Interviewer: The target is a phage tail assembly chaperone, or possibly one domain of it, with this sequence: MAKFKLIQKPTFKAPVMIGRAGYDAEKVVFEFKYLDRTALADLYTNWNERHEDLSKQIGEMDLKAFTAAQIDLQADQLLAVVVGWDIEEKFTPENVRILVNSISSAPKAVLDAYAEAFNEARQGNS

The starting design is a 93-residue minibinder: SEYRRRLKELIDYMEENGADPSQIEYYKLKFIKAVKDGDNETAQESLKNFLRLAAEAGLDTEESLLEAARIIIRVAGADSVDGLEEVIKEALQ

Folding the sequences together gives this model.
């Protein structure tokens, strides 16, 4: 039997349940970037800083401007950790933005699935 | 804190029942800032819109909206908001 290896695969796949109005939730497989604990900490720190900056600007924003900023942040978050998807449209920055703008539940569903399955993928070569 | 946890539970409920997460967050942040700044007109308008989203998600009685308002008012660091009764009635329209 092969010994446990320290070097992880660069990516892993996990299912994401995506719901939209008028449909049952659908399972969509996403391919995610493996990030070690240091890289994850750097990424989450950056995202927290962007959320805080947006909160500080709220007095200067209307709903339209705030919504656009949220869509930009969510698209950037998905592009930081996703490298592919099993959706008919190609995985591109433009199509990620369309997903985020069109299906308001999708960004959270994807990032939650990343957190759960990412931890499970770190269990080694099983 | 207890009220921050209850607000998270309320927002999760609203999102699960179709409320737009960006609108919820916008009106929440607007309200908290308005309370901090002593801007009662903005506090009333933002609270009204937050409660409207709650009403659309299923909290569609004066009693349920009063409880929702109490939660977000406490998170904002206040005990009350001037004109709360009228704000709740407008949110139910």
């Amino acid at each position: 039997m092969a010994k446990f290896k320290l070097i992880q695969k660069p990516t892993f796949k996990a299912p994401v349940m995506i719901g939209r109005a008028g449909y049952d939730a659908e399972k969509v497989v996403f391919e995610f970037k493996y990030l070690d604990r240091t890289a994850l900490a750097d990424l989450y720190t950056n995202w927290n800083e962007r959320h805080e900056d947006l909160s500080k600007q709220i007095g200067e924003m209307d709903l339209k401007a705030f919504t656009a900023a949220q869509i930009d942040l969510q698209a950037d978050q998905l592009l930081a950790v996703v490298v592919g998807w099993d959706i008919e449209e190609k995985f591109t920055p433009e199509n990620v933005r369309i997903l985020v703008n069109s299906i308001s539940s999708a960004p959270k569903a994807v990032l939650d699935a990343y957190a759960e399955a990412f931890n499970e993928a770190r269990q080694g070569n099983s | 804190s207890e009220y921050r946890r209850r607000l998270k539970e309320l927002i999760d409920y609203m999102e699960e029942n179709g409320a737009d997460p960006s609108q919820i967050e916008y009106y929440k942040l607007k309200f908290i800032k308005a309370v901090k700044d002593g801007d009662n007109e903005t506090a009333q308008e933002s609270l009204k819109n937050f409660l409207r989203l709650a009403a659309e998600a299923g909290l569609d009685t004066e009693e349920s909206l009063l409880e929702a308002a109490r939660i977000i008012i406490r998170v904002a660091g206040a005990d009350s908001v001037d004109g709360l009764e009228e704000v709740i009635k407008e949110a139910l329209q």

Where do they meet?

Designer: Along the binder's second helix, which faces a mostly helical patch around target Ile58, Leu63 and Phe66. Binder Tyr26 sits in the middle, with Gln23, Glu25, Leu29, Lys30 and Lys33 around it. Every structure and outcome here comes from computation, and none has been measured. Each mutant is compared with the reference, meaning the best design so far.

Interviewer: Take E25N+L29F. Binder Glu25 rests against target Phe66, and Leu29 against target Ser55, Ile58 and Phe66. What happens?

Designer: The mutant is a far poorer predicted binder. Both positions keep their partners, and Phe29 also reaches target His51, but binder Tyr26 loses its hydrogen bond to the backbone of target Met61. The larger ring may shift the helix, though either edit could be responsible.

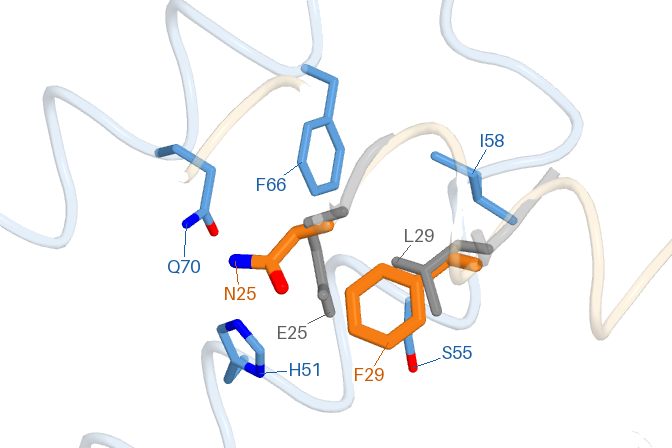
E25N+L29F near target His51, Ser55, Ile58 and Phe66, with old side chains gray, new ones orange and target residues blue. Dashes in these pictures mark polar contacts in a single prediction; the text follows the consensus of the predictions, so the two can differ.

Interviewer: In Q23N+Y26R, Gln23 starts against target Leu63. Tyr26 contacts target Ile58, Asp62, Leu63 and Phe66, and hydrogen-bonds to the backbone of Met61 and Leu63.

Designer: The calculation strongly disfavors it and yields no reliable complex. A flexible, charged arginine is plausibly a poor substitute for a ring among hydrophobic side chains, but position 23 changes too.

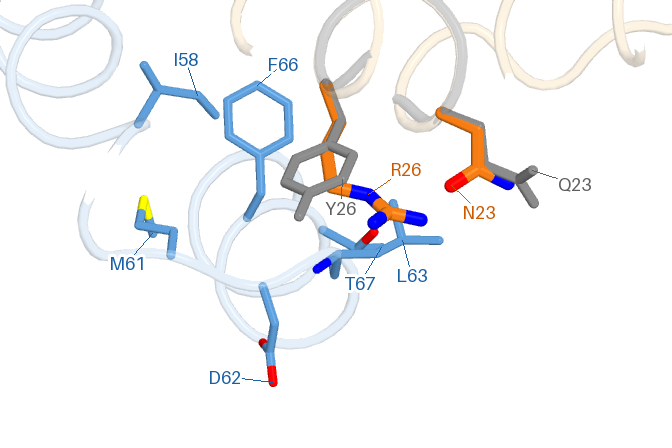
Q23N+Y26R overlaid on the reference pose, near target Ile58, Met61, Leu63 and Phe66.

Interviewer: What about P21N+S22V+K33H? Pro21 grazes target Ser104, Ser22 lightly touches target Phe66, Thr67 and Gln70, and Lys33 lies against target Ile58 and Gly59.

Designer: It is much less likely to bind, by the model. Val22 engages its three neighbors more fully and His33 keeps the lysine's partners, but Asn21 makes no lasting contact and binder Leu29 leaves target Ser55. Losing proline's rigidity at the start of the helix may contribute.

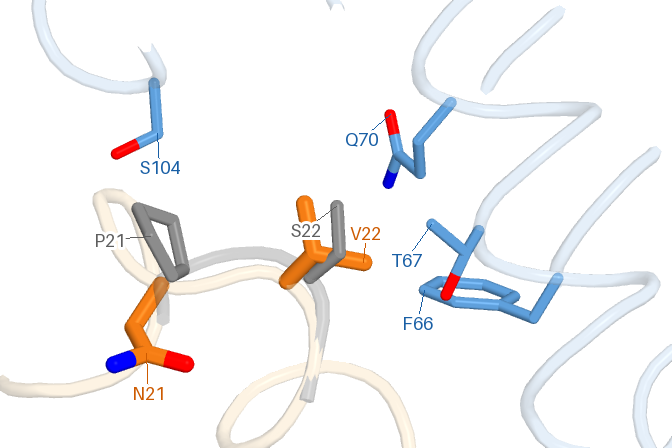
P21N and S22V beside target Phe66, Thr67, Gln70 and Ser104.

Interviewer: D20K+Y27W+L29V changes Asp20, a loop residue brushing target Ser104, and Tyr27, which brushes target Leu63, along with Leu29 and its three partners.

Designer: That is expected to reduce affinity sharply. The binder's placement becomes uncertain, so contacts cannot explain the result. Valine's shorter reach is one candidate, alongside the charge reversal and the bulkier ring.

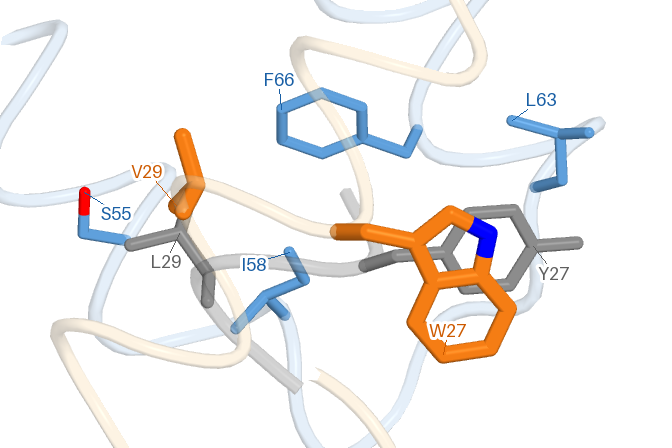
Y27W and L29V with target Ser55, Ile58, Leu63 and Phe66.

Interviewer: Y27L+K33R replaces the tyrosine skimming target Leu63 and the lysine on target Ile58 and Gly59. How does it fare?

Designer: It is heavily disfavored by the calculation. Leu27 has no persistent contact, and Arg33 keeps only Ile58. Binder Ser22 gains a hydrogen bond to target Gln70, while Tyr26 loses its bond to target Met61. Perhaps Tyr27 helps position its neighbor.

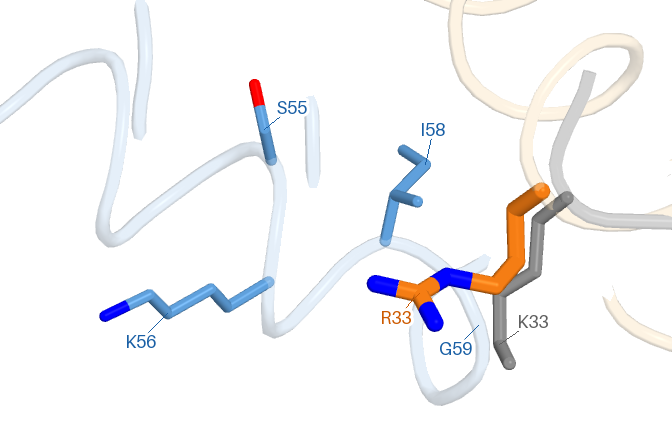
K33R beside target Lys56, Ile58 and Gly59.

Interviewer: And D20Y+Q23R+L29F? The old residues meet target Ser104 faintly, Leu63, and the Ser55, Ile58 and Phe66 cluster, respectively.

Designer: This is a much poorer predicted binder, with no dependable binding arrangement. All three side chains grow, so crowding is possible. Phe29 now appears in two disfavored mutants, though never alone.

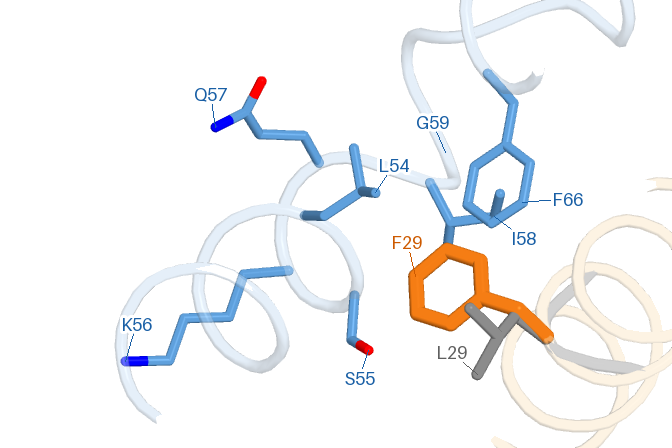
L29F superimposed on the reference pose, near target Ser55, Ile58 and Phe66.

Interviewer: S22V+Q23I+K33R involves the serine grazing target Phe66, Thr67 and Gln70, the glutamine on target Leu63, and the lysine on target Ile58 and Gly59.

Designer: It is a better predicted binder and becomes the reference, with all three edits carried forward. Val22 nestles against its three neighbors, while Ile23 only skims Leu63. Arg33 contacts Ile58 and hydrogen-bonds to the backbone of target Lys56, and binder Asp20 moves against target Ser104. Valine's methyl groups probably suit the Phe66 ring and the methyl of Thr67. Still, S22V and K33R each appear earlier in a disfavored mutant, so the credit belongs to the combination.

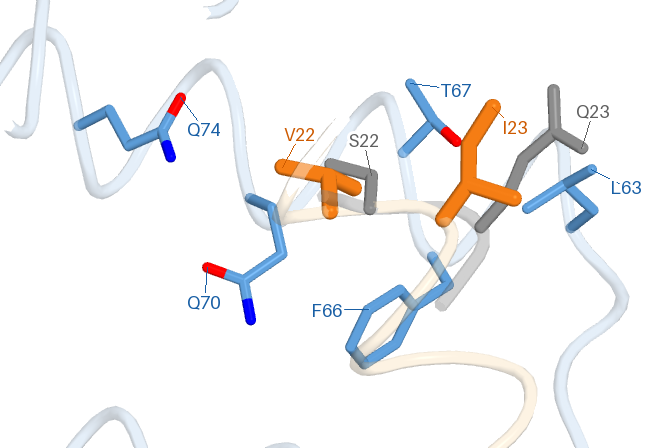
S22V and Q23I beside target Leu63, Phe66, Thr67 and Gln70.

Interviewer: Now P21L+K30R. Pro21 just reaches target Ser104. Lys30 leans on target Ile58 and hydrogen-bonds to the backbone of Ile58 and Met61.

Designer: The model makes it less likely to bind. Leu21 finds no regular partner, and Arg30 keeps the Ile58 contact without the hydrogen bonds. The cost could come from either position.

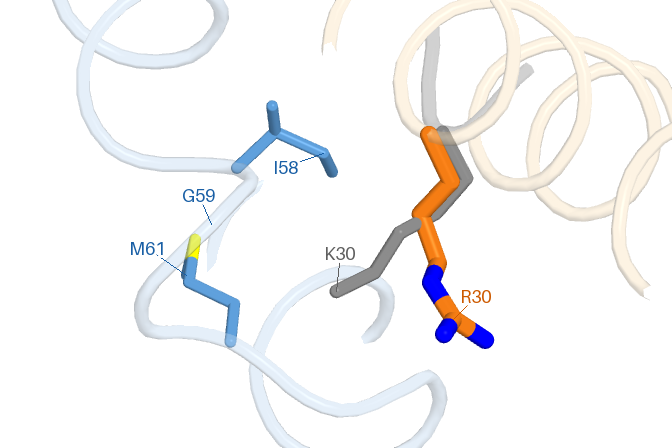
K30R near target Ile58, Gly59 and Met61.

Interviewer: I23F+K30L replaces that same hydrogen-bonding lysine, plus the isoleucine skimming target Leu63. What is the outcome?

Designer: It is expected to enhance affinity, and both edits join the reference. Phe23 sits against Leu63, and Leu30 against target Ile58. The lysine's hydrogen bonds disappear here too, so they seem dispensable in this setting. The likely gain is hydrophobic surface buried on either side of binder Tyr26, though the two edits cannot be separated. In this reference, binder Pro21 rests on target Ser104, Asp20 only brushes it, and Arg33 contacts just Ile58.

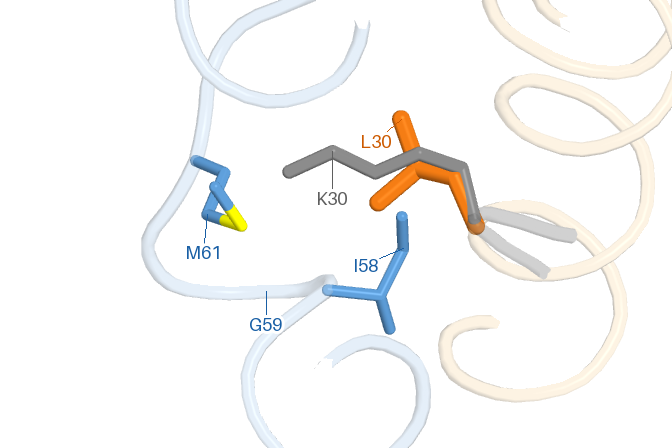
K30L next to target Ile58, Gly59 and Met61.

Interviewer: In D20Y+Y27F+L30A, Asp20 and Tyr27 have their light contacts with target Ser104 and Leu63, and Leu30 covers target Ile58.

Designer: The calculation disfavors it by a wide margin and gives no trustworthy pose. Alanine would cover less of Ile58, but the altered loop or the missing hydroxyl at 27 could matter as well.

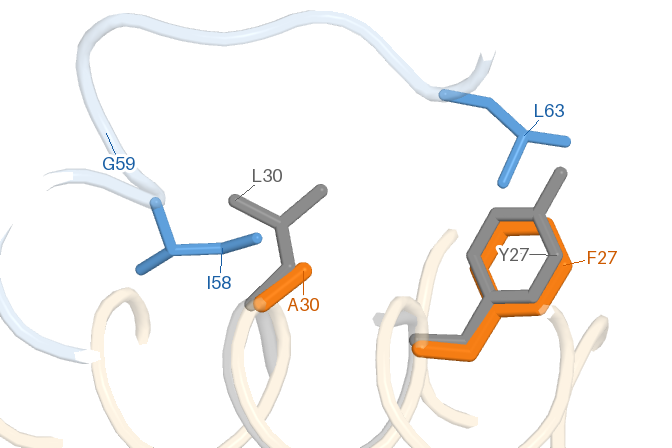
Y27F and L30A near target Ile58, Gly59 and Leu63.

Interviewer: How about P21D+F23V+Y27F? Pro21 rests on target Ser104, while Phe23 presses against target Leu63 and Tyr27 grazes it.

Designer: Predicted affinity falls steeply, and the model cannot place the binder with confidence. Valine probably reaches Leu63 poorly, as isoleucine does, and the proline is lost as well.

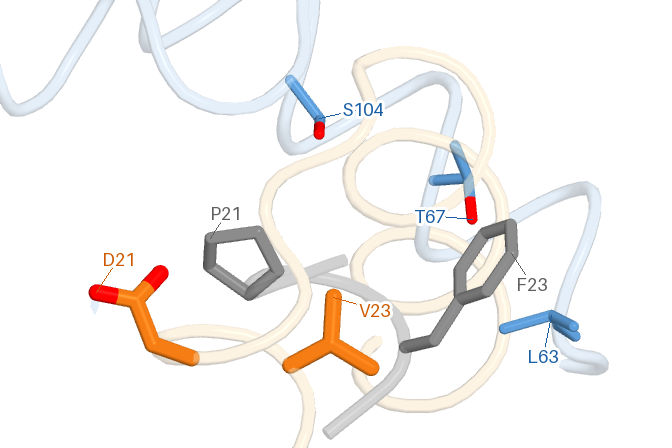
P21D and F23V overlaid on the reference pose, with target Leu63, Thr67 and Ser104.

Interviewer: P21E+L29Y+R33M changes the proline on target Ser104, the leucine among target Ser55, Ile58 and Phe66, and the arginine on Ile58.

Designer: It is far less likely to bind, by the model, and its docking is unresolved. Both 21 and 29 recur among disfavored mutants, which suggests their original side chains fit well. It says little about methionine at 33.

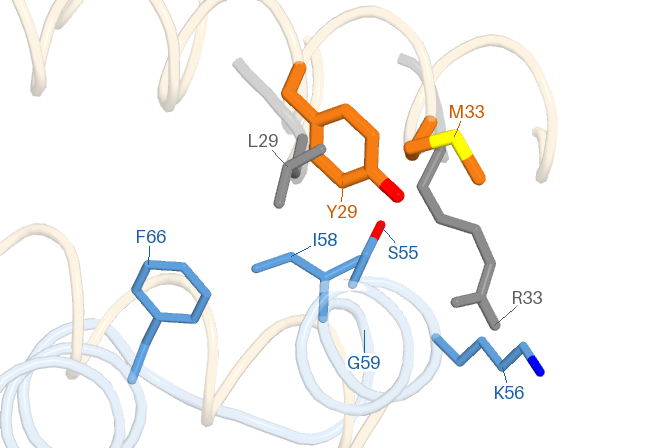
L29Y and R33M superimposed on the reference pose, near target Ser55, Lys56, Ile58 and Phe66.

Interviewer: V22D+L84V pairs Val22, against target Phe66, Thr67 and Gln70, with binder Leu84, in the fifth helix without regular target contact.

Designer: The pair is strongly disfavored, with no convincing predicted complex. Aspartate would have to shed water to lie against Phe66, which is costly for a charged group. An effect of Val84 on the binder's fold is also possible.

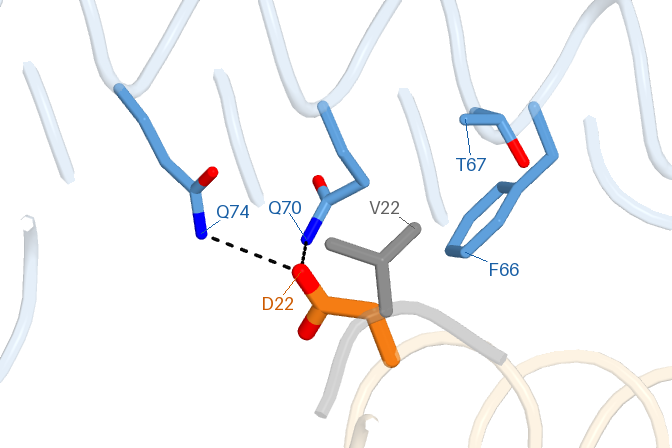
V22D beside target Phe66, Thr67 and Gln70.

Interviewer: What of F23Y+R33Q, where the old residues contact target Leu63 and Ile58, respectively?

Designer: It is a poorer predicted binder. Tyr23 and Gln33 keep those same partners, so the contacts don't explain the decline. The added hydroxyl or the lost positive charge might.

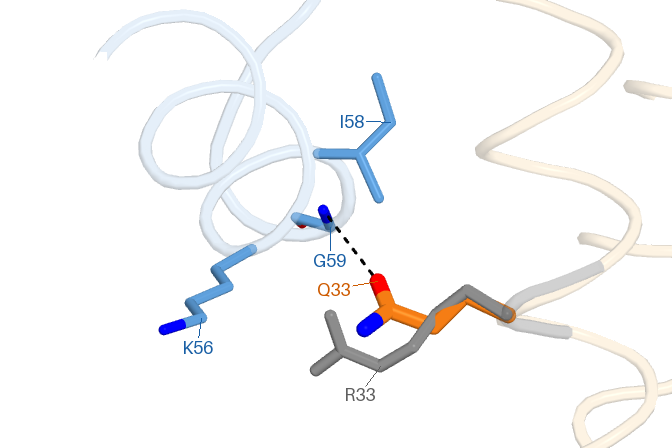
R33Q near target Lys56, Ile58 and Gly59.

Interviewer: In E15F+L29M, Glu15 on the binder's first helix just touches target Lys108, and Leu29 meets target Ser55, Ile58 and Phe66.

Designer: This is expected to reduce affinity. Yet Phe15 lies against target Ser105 and Lys108, and Met29 adds target His51 to the leucine's partners. More contact need not mean a better fit. Methionine is more flexible than leucine, and removing glutamate may forfeit an attraction to Lys108.

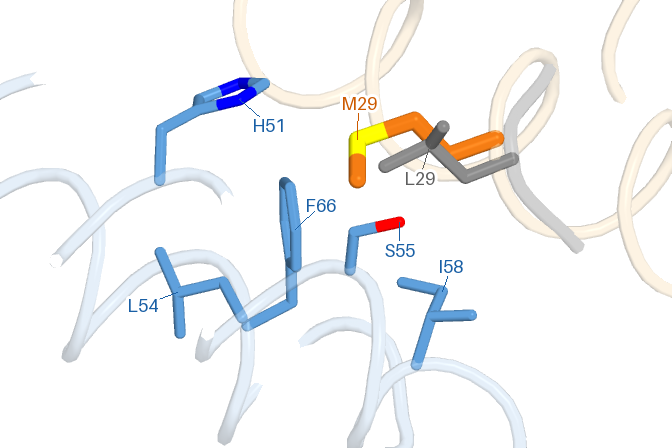
L29M among target His51, Ser55, Ile58 and Phe66.

Interviewer: Consider V22D+F23E+N49I. Val22 sits on target Phe66, Thr67 and Gln70, and Phe23 on target Leu63. Binder Asn49, in the third helix, has no lasting target contact.

Designer: The mutant is a far poorer predicted binder. Asp22 retains only Thr67, Glu23 hardly reaches Leu63, and Ile49 stays out of contact. Binder Arg33 picks up target Lys56 while Leu29 loses target Ser55. Two carboxylates probably suit this hydrophobic surface badly, consistent with the earlier Asp22 mutant.

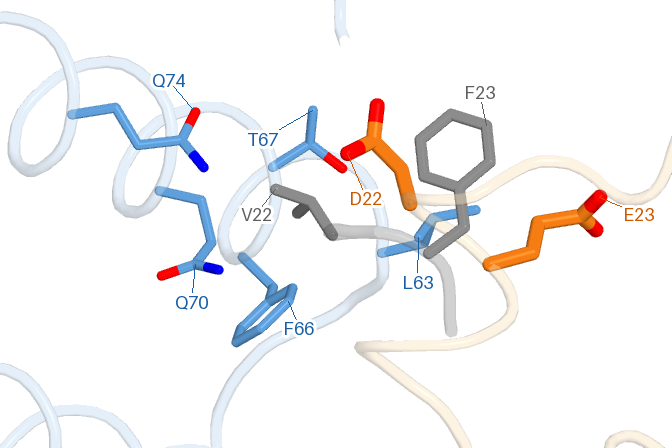
V22D and F23E facing target Leu63, Phe66, Thr67 and Gln70.

Interviewer: For D20N+P21S+V87I, Asp20 brushes target Ser104 and Pro21 rests on it, while binder Val87 in the fifth helix has no consistent target partner.

Designer: The model finds it much less likely to bind. Asn20 still brushes Ser104, Ser21 loses the contact, and Ile87 gains none. Aspartate followed by proline often stabilizes the start of a helix, so these edits may loosen the one that binds.

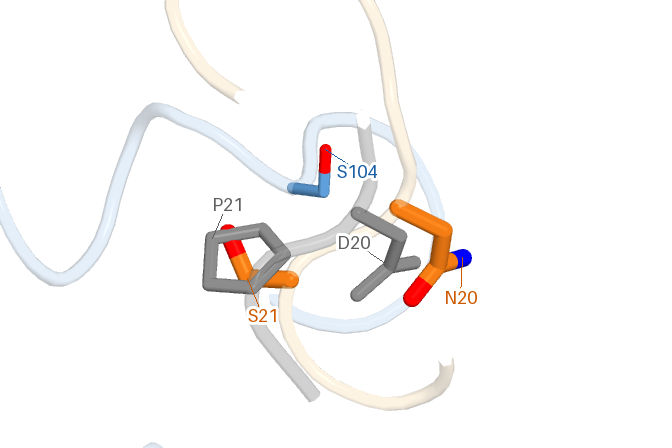
D20N and P21S beside target Ser104.

Interviewer: And E15S+Y26W+L29I? Glu15 grazes target Lys108. Tyr26 contacts target Ile58, Asp62, Leu63 and Phe66 and hydrogen-bonds to the Met61 backbone. Leu29 spans target Ser55, Ile58 and Phe66.

Designer: It is expected to reduce affinity greatly. Ser15 loses touch with the target. Trp26 keeps the tyrosine's neighbors and lies against Met61, but without the hydrogen bond, and Ile29 retains only Ile58. Shape and hydroxyl placement seem to matter beyond hydrophobicity alone.

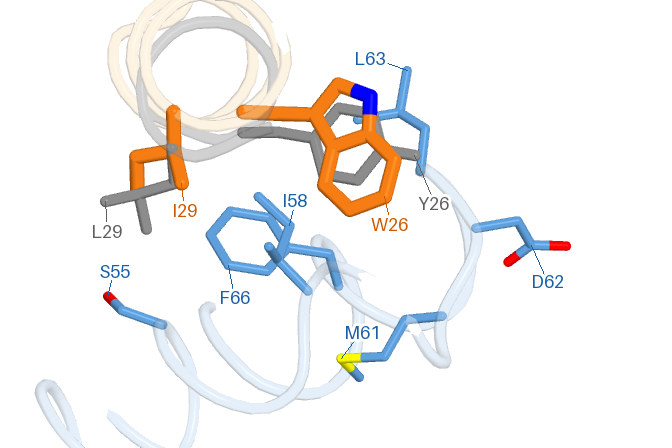
Y26W and L29I among target Ser55, Ile58, Met61, Leu63 and Phe66.

Interviewer: Which design comes out best overall?

Designer: The one carrying S22V+Q23F+K30L+K33R relative to the start. It is a better predicted binder than the starting design, and its interface is modelled with confidence: SEYRRRLKELIDYMEENGADPVFIEYYKLLFIRAVKDGDNETAQESLKNFLRLAAEAGLDTEESLLEAARIIIRVAGADSVDGLEEVIKEALQ

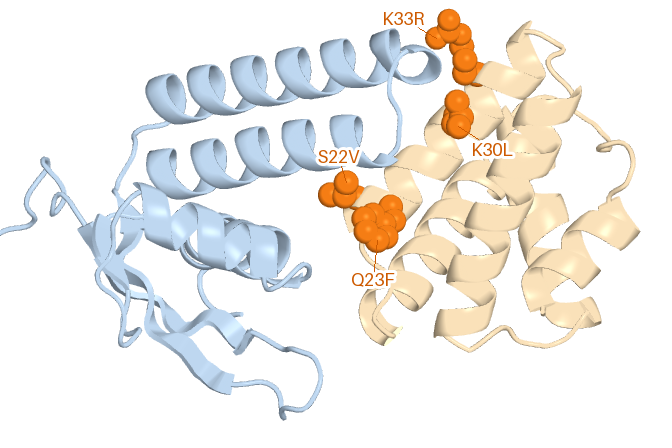
The whole final complex, with the target pale blue, the binder pale orange and side chains that differ from the start as orange spheres.

Interviewer: So what does this target want from a binder?

Designer: The predictions favor a helix whose hydrophobic face covers target Ile58, Leu63 and Phe66. At its center they favor Tyr26, with a ring for packing and a hydrogen bond to the target Met61 backbone, and Leu29, spanning target Ser55, Ile58 and Phe66.

Around these, they favor a small hydrophobic valine at 22 against target Phe66, Thr67 and Gln70, phenylalanine at 23 on target Leu63, and leucine at 30 on target Ile58. Binder Glu25 borders Phe66, the long Arg33 reaches Ile58, and Pro21 starts the helix beside target Ser104.

They argue against acidic side chains at 22 and 23, against reshaping 26 or 29, and against replacing Asp20, Pro21 or Tyr27, despite the modest contacts of those three. Every mutant carries several edits, so these preferences are inferred from combinations, and whether any of these designs really binds is unknown.